Antibody substitutions against SecB

The target is the preprotein translocase subunit SecB from Listeriaceae, or possibly one domain of it. Its sequence is: MESLELDLTIEQIRLTKVETNISVDKGSLSRKNEIEFSLGKGENNILLVTDKESIYDADTDNTLLYLEVEATYLIDGEFSGIEELSGDSEVRTHLTEPVLEQASLIVGFLTEKIFLSPMIVPPVELAVMEARIEKYLEEQGIENNRN

The binder is an antibody Fv with a heavy and a light chain, and it starts as: VH: EVQLQESGPSLVKPSQTLSLTCSVTGDSITSRIWSWIRKFPGNKLEYMGYIDPEGSTSYHPSLKSRISITRDTSKNQYYLQLNSVTTEDTATYYCARFSLKYWGQGTSVTVSS VL: DIVLTQSPATLSVTPGDSVSLSCRASQSVYRSLHWYQQKSHESPRLLIKYANKLESGIPSRFSGSGSGTDFTLSINSVETEDFGMYFCQQGLYLPLTFGGGTKLEIK

The site on the target includes the strand segments D7 to E11 and Y73 to D76, a loop at E43 to N45, and a helix carrying H94, E97, P98 and E101. Binder residues are always labelled heavy or light, and all others belong to the target. Numbering runs sequentially along each chain and follows no antibody scheme.

All structures and binding effects here are computed, and none has been measured. Each variant is compared with the parent, the best design up to that point.

Q: Is heavy S99M something I'd regret ordering, binding-wise?

A: Probably, as predicted binding gets much worse. Heavy S99, in CDR-H3, only grazes target D7 and D76. With methionine there, no reliable pose emerges, so its contacts cannot be read. A long, nonpolar side chain may fit poorly beside these acidic residues. The starting design remains the parent.

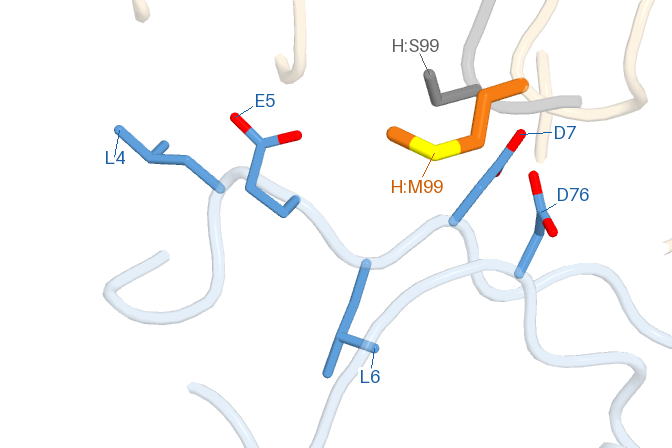
Heavy S99M is shown near target D7 and D76, with the old side chain gray, the new one orange and target residues blue. In every panel, a dashed line is a polar contact in that particular model; some don't hold up in repeat predictions, and the text doesn't count them.

Q: Could you advise me whether heavy K101L + light R31G weakens or strengthens the grip on the target?

A: It is predicted to weaken it greatly. Heavy K101, in CDR-H3, has no lasting target contact, while light R31, in CDR-L1, rests against target H94. The variant cannot be placed on the target with confidence. Glycine has no side chain to lay against H94, and both substitutions remove a positive charge from a binder facing an acidic site. Either could matter, and neither is kept.

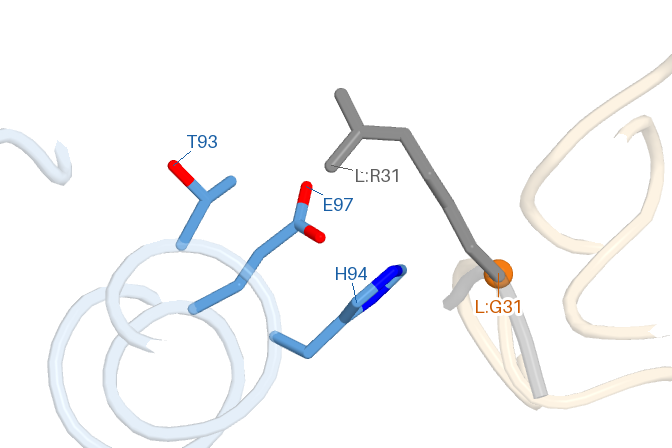
Light R31G is shown near target T93, H94 and E97, with the variant laid onto the parent's pose.

Q: Rate heavy F98N + light K53R as positive, negative, or null for affinity.

A: Null, most likely, as predicted affinity hardly moves. Heavy F98, in CDR-H3, lies against target T9, L74 and D76, whereas asparagine only brushes D7 and D76. Heavy S99 gains a backbone hydrogen bond to D7, which may offset the lost packing. In CDR-L2, arginine preserves the salt bridge from light K53 to target E90. The parent is unchanged.

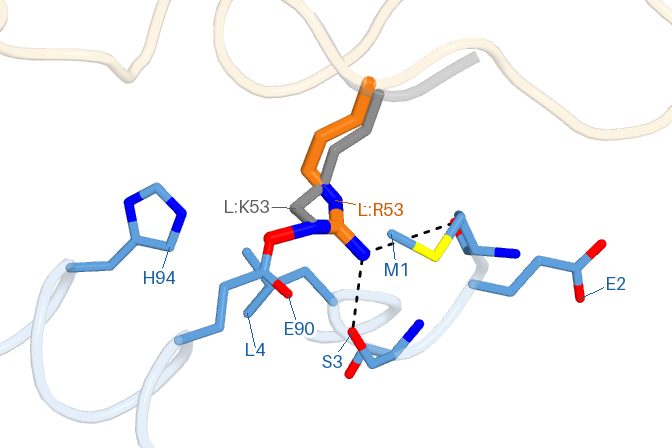
Light K53R is shown with target E90, H94 and M1 to L4.

Q: Could you assess whether heavy S56R makes this a better or a worse binder?

A: A better binder, by prediction. Heavy S56, in CDR-H2, makes no consistent contact. Arginine reaches the target loop, where it lies against E43, forms a salt bridge with it and hydrogen bonds to N45. Its length and positive charge seem well suited to this acidic edge of the site. This variant becomes the parent.

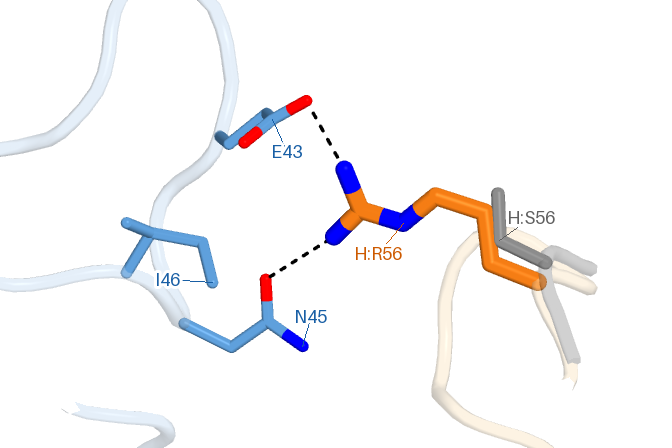
Heavy S56R is shown with target E43, N45 and I46.

Q: Does heavy K101Y + light L92N strengthen binding to the target?

A: No, modelled binding gets far weaker. Heavy K101 just skims target E5, and tyrosine finds no stable contact. Light L92, in CDR-L3, pairs backbone to backbone with target I10 and also packs against it, while asparagine keeps only the backbone bond. Light Y30 and Y50 gain hydrogen bonds to target E101 and D7 respectively, but light K49 loses its salt bridge to D7. This variant cannot apportion the loss between the substitutions, and both are left behind.

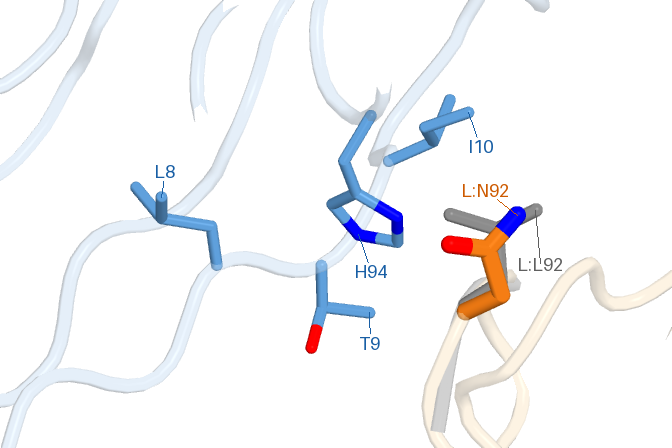
Light L92N is shown with target L8, T9, I10 and H94.

Q: Would you keep the heavy I33V + D52S variant or drop it?

A: Keep it, since predicted binding improves. In CDR-H1, heavy V33 does what isoleucine does, packing against target L74 and D76 and making a backbone hydrogen bond to D76. In CDR-H2, heavy D52 hydrogen bonds to target N45, which serine scarcely reaches. Heavy R56 stops packing against E43 but adds a salt bridge to E11, and heavy R32 gains one to D76 relative to the parent.

Removing a negative charge near an acidic surface may help, although neither substitution is tested alone. Both pass into the new parent.

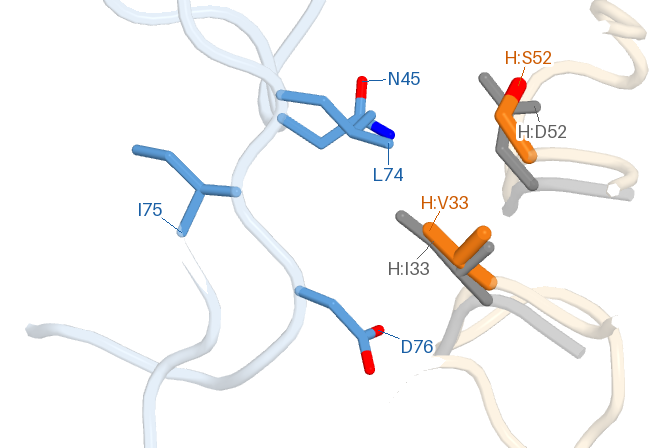
Heavy I33V + D52S is shown with target N45, L74, I75 and D76.

Q: Would I regret ordering light K49H + L96H?

A: Probably, because computed binding gets worse. The framework residue light K49 forms a salt bridge with target D7, and histidine replaces it with a hydrogen bond. In CDR-L3, light L96 hardly meets target T9, whereas histidine packs against it and hydrogen bonds to it. Heavy R32 also stops packing against D76. Histidine is mostly uncharged, so the lost charge pair may outweigh the gain at T9, though the substitutions are not separated. The parent stands.

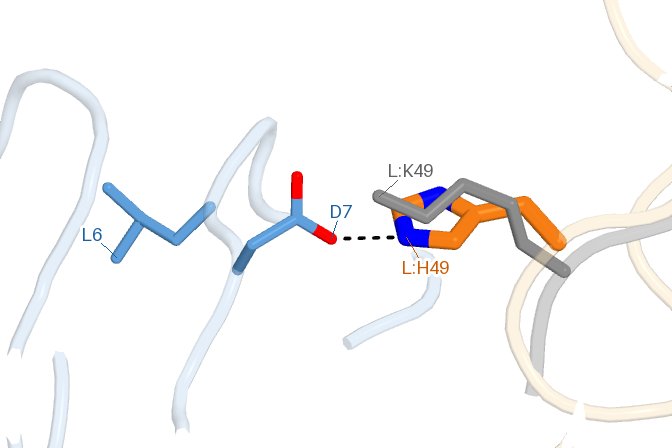
Light K49H is shown with target L6 and D7.

Q: Does light Y93K weaken or strengthen the binder's grip?

A: It weakens the predicted grip sharply. Light Y93, in CDR-L3, sits against target I10, and so does lysine. Elsewhere, the salt bridge from heavy R32 to target D76 disappears. These contacts do not account well for so large a drop, but a broad ring may cover the hydrophobic I10 better than a thin, charged chain. Tyrosine stays.

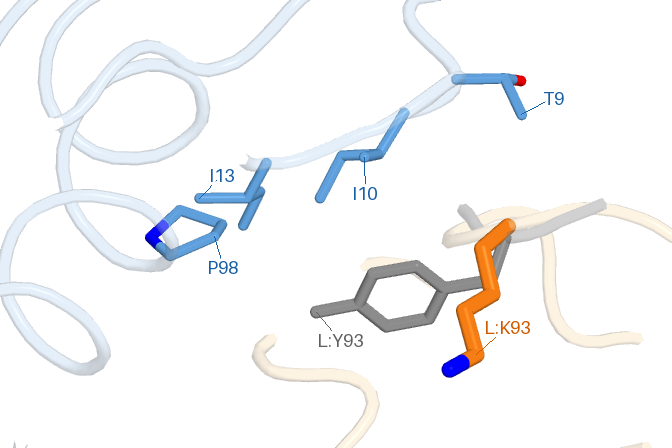
Light Y93K is shown with target T9, I10, I13 and P98.

Q: Rate heavy F98W as positive, negative, or null for affinity.

A: Most likely negative, with a large predicted loss. Phenylalanine and tryptophan both lie against target D7, T9, L74 and D76, so the contacts leave the result unexplained. One possibility is that the larger ring crowds this spot between the target strands. The parent keeps phenylalanine.

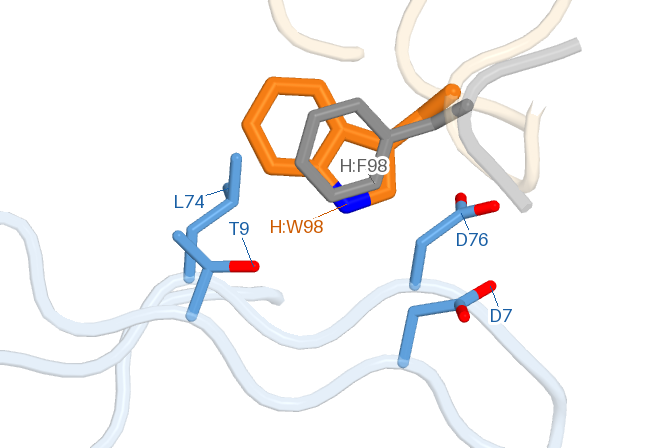
Heavy F98W is shown with target D7, T9, L74 and D76.

Q: Does light G91W turn this into a better or a worse binder?

A: A much worse binder, according to the prediction. Light G91, in CDR-L3, makes a backbone hydrogen bond to target T9. Tryptophan retains it and adds packing against D7, but heavy F98 loses its contact with D7 and light L94 its contact with T9. The bulky ring appears to gain its place at the expense of its neighbours, and it is not carried forward.

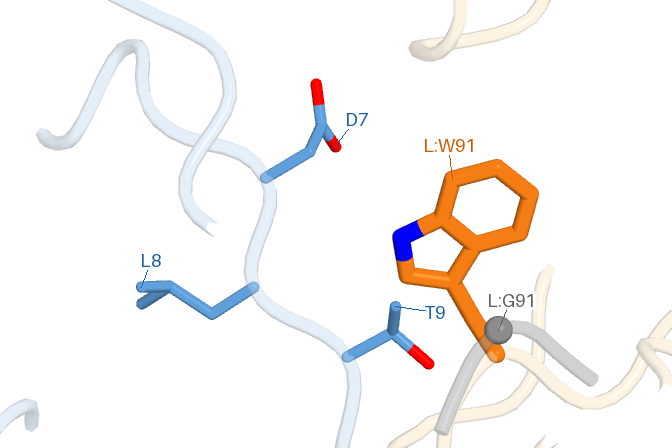
Light G91W is shown with target D7, L8 and T9.

Q: Does heavy S52H strengthen binding?

A: No, predicted binding stays about the same. Heavy S52 only grazes target N45. Histidine hydrogen bonds to E11 and N45 and packs against L74, while heavy R32 stops packing against D76. The extra contacts bring no net gain, perhaps because polar groups must give up water to form them. Serine remains in the parent.

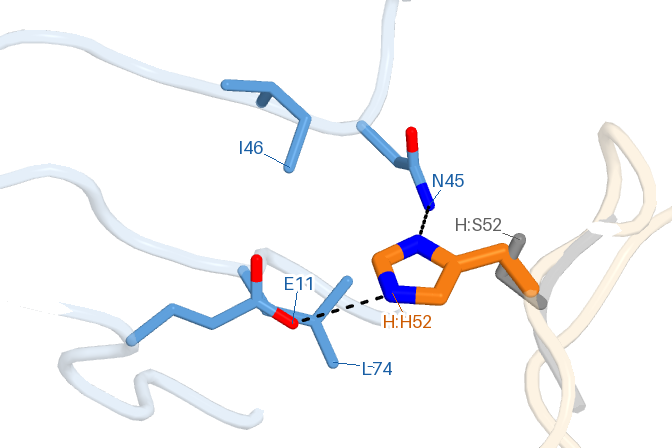
Heavy S52H is shown with target E11, N45, I46 and L74.

Q: Would you keep the heavy F98I variant or drop it?

A: Drop it, as modelled binding suffers. Phenylalanine spans target D7, T9, L74 and D76, but isoleucine reaches only D76, and heavy R32 loses its salt bridge to that residue. Reduced coverage probably contributes. The earlier variant with asparagine here also gives up packing yet holds level, possibly helped by its new backbone bond or its accompanying substitution.

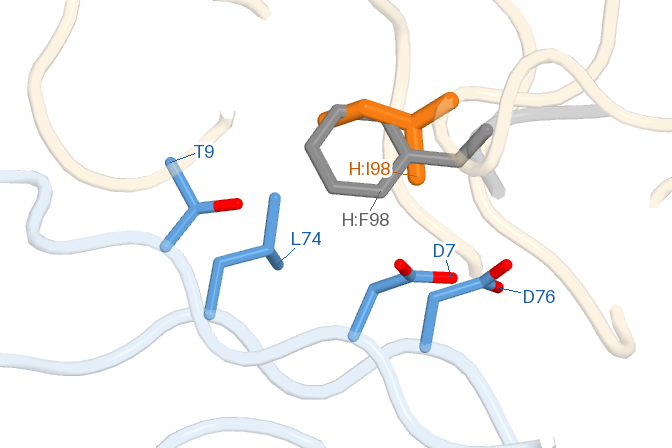
Heavy F98I is shown with target D7, T9, L74 and D76.

Q: Is light G91N + L92Q an order I'd regret?

A: No, it is predicted to improve binding. Light N91 keeps the backbone hydrogen bond to target T9 and adds a hydrogen bond to D7. Light Q92 gives up leucine's packing against I10 but retains the backbone pairing, and light L94 now pairs with the I10 backbone too. Meanwhile, heavy R32 loses its packing and salt bridge with D76, and light Y50 its bond to the L8 backbone.

Closer hydrogen bonding between CDR-L3 and the target strand plausibly outweighs those losses. The credit belongs to the pair, which enters the new parent.

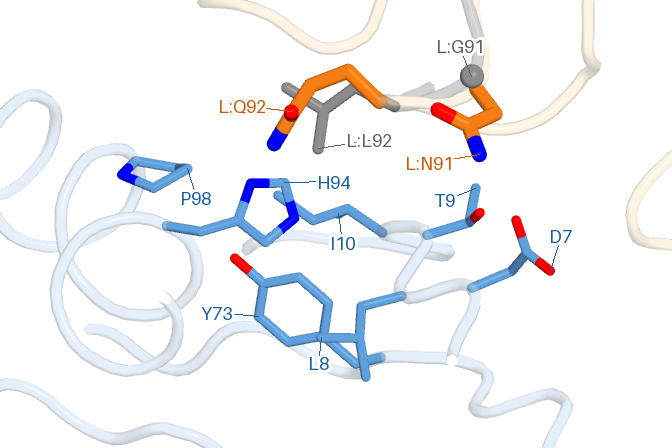
Light G91N + L92Q is shown with target D7 to I10, Y73, H94 and P98.

Q: Could you advise me whether light Q92N weakens or strengthens the grip?

A: It weakens the computed grip by a wide margin. The backbone bond to target I10 survives, but light N91 loses its hydrogen bond to D7 and heavy F98 its packing there. Asparagine is shorter than glutamine and leucine, and it may shift how the loop sits. This also makes it a suspect in the earlier heavy K101Y + light L92N result. Glutamine stays.

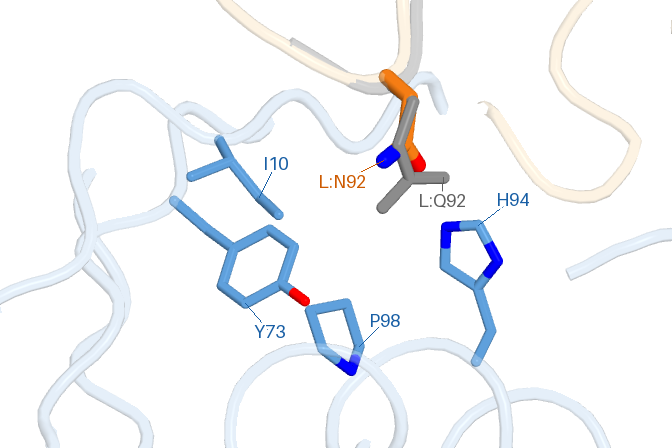
Light Q92N is shown with target I10, Y73, H94 and P98.

The best design overall carries heavy I33V + D52S + S56R and light G91N + L92Q. It is predicted to bind far better than the start, with a confidently modelled interface. Its sequence is: VH: EVQLQESGPSLVKPSQTLSLTCSVTGDSITSRVWSWIRKFPGNKLEYMGYISPEGRTSYHPSLKSRISITRDTSKNQYYLQLNSVTTEDTATYYCARFSLKYWGQGTSVTVSS VL: DIVLTQSPATLSVTPGDSVSLSCRASQSVYRSLHWYQQKSHESPRLLIKYANKLESGIPSRFSGSGSGTDFTLSINSVETEDFGMYFCQQNQYLPLTFGGGTKLEIK

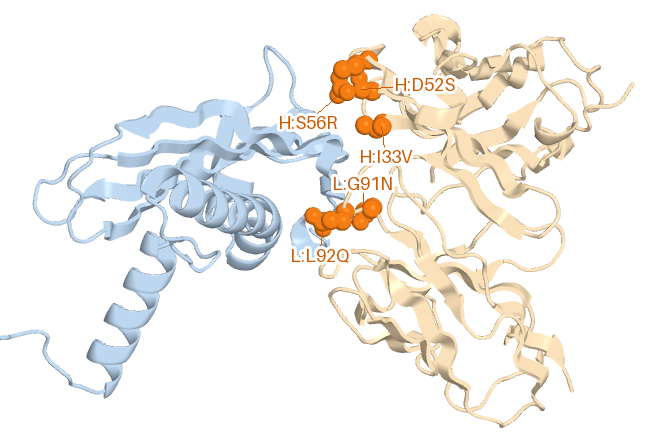
The whole final complex is shown with the target pale blue, the binder pale orange and the side chains that differ from the start as orange spheres.

Against this target, the predictions favor a CDR-L3 that follows the strand at T9 and I10 through backbone hydrogen bonds from light N91, Q92 and L94, with the ring of light Y93 against I10. Heavy F98 spans the two target strands, heavy V33 and Y50 cover L74, and light Y30 lies along the helix. They also favor positive charge where it meets an acid, as with heavy R56 at E11 and E43 and light K49 at D7. Heavy position 52 does about equally well with serine or histidine.

The predictions disfavor tryptophan at heavy 98 or light 91, isoleucine at heavy 98, methionine at heavy 99, asparagine at light 92 and lysine at light 93. Replacing heavy K101, light R31, light K49 or light L96 also warrants caution, although each is changed only alongside another substitution.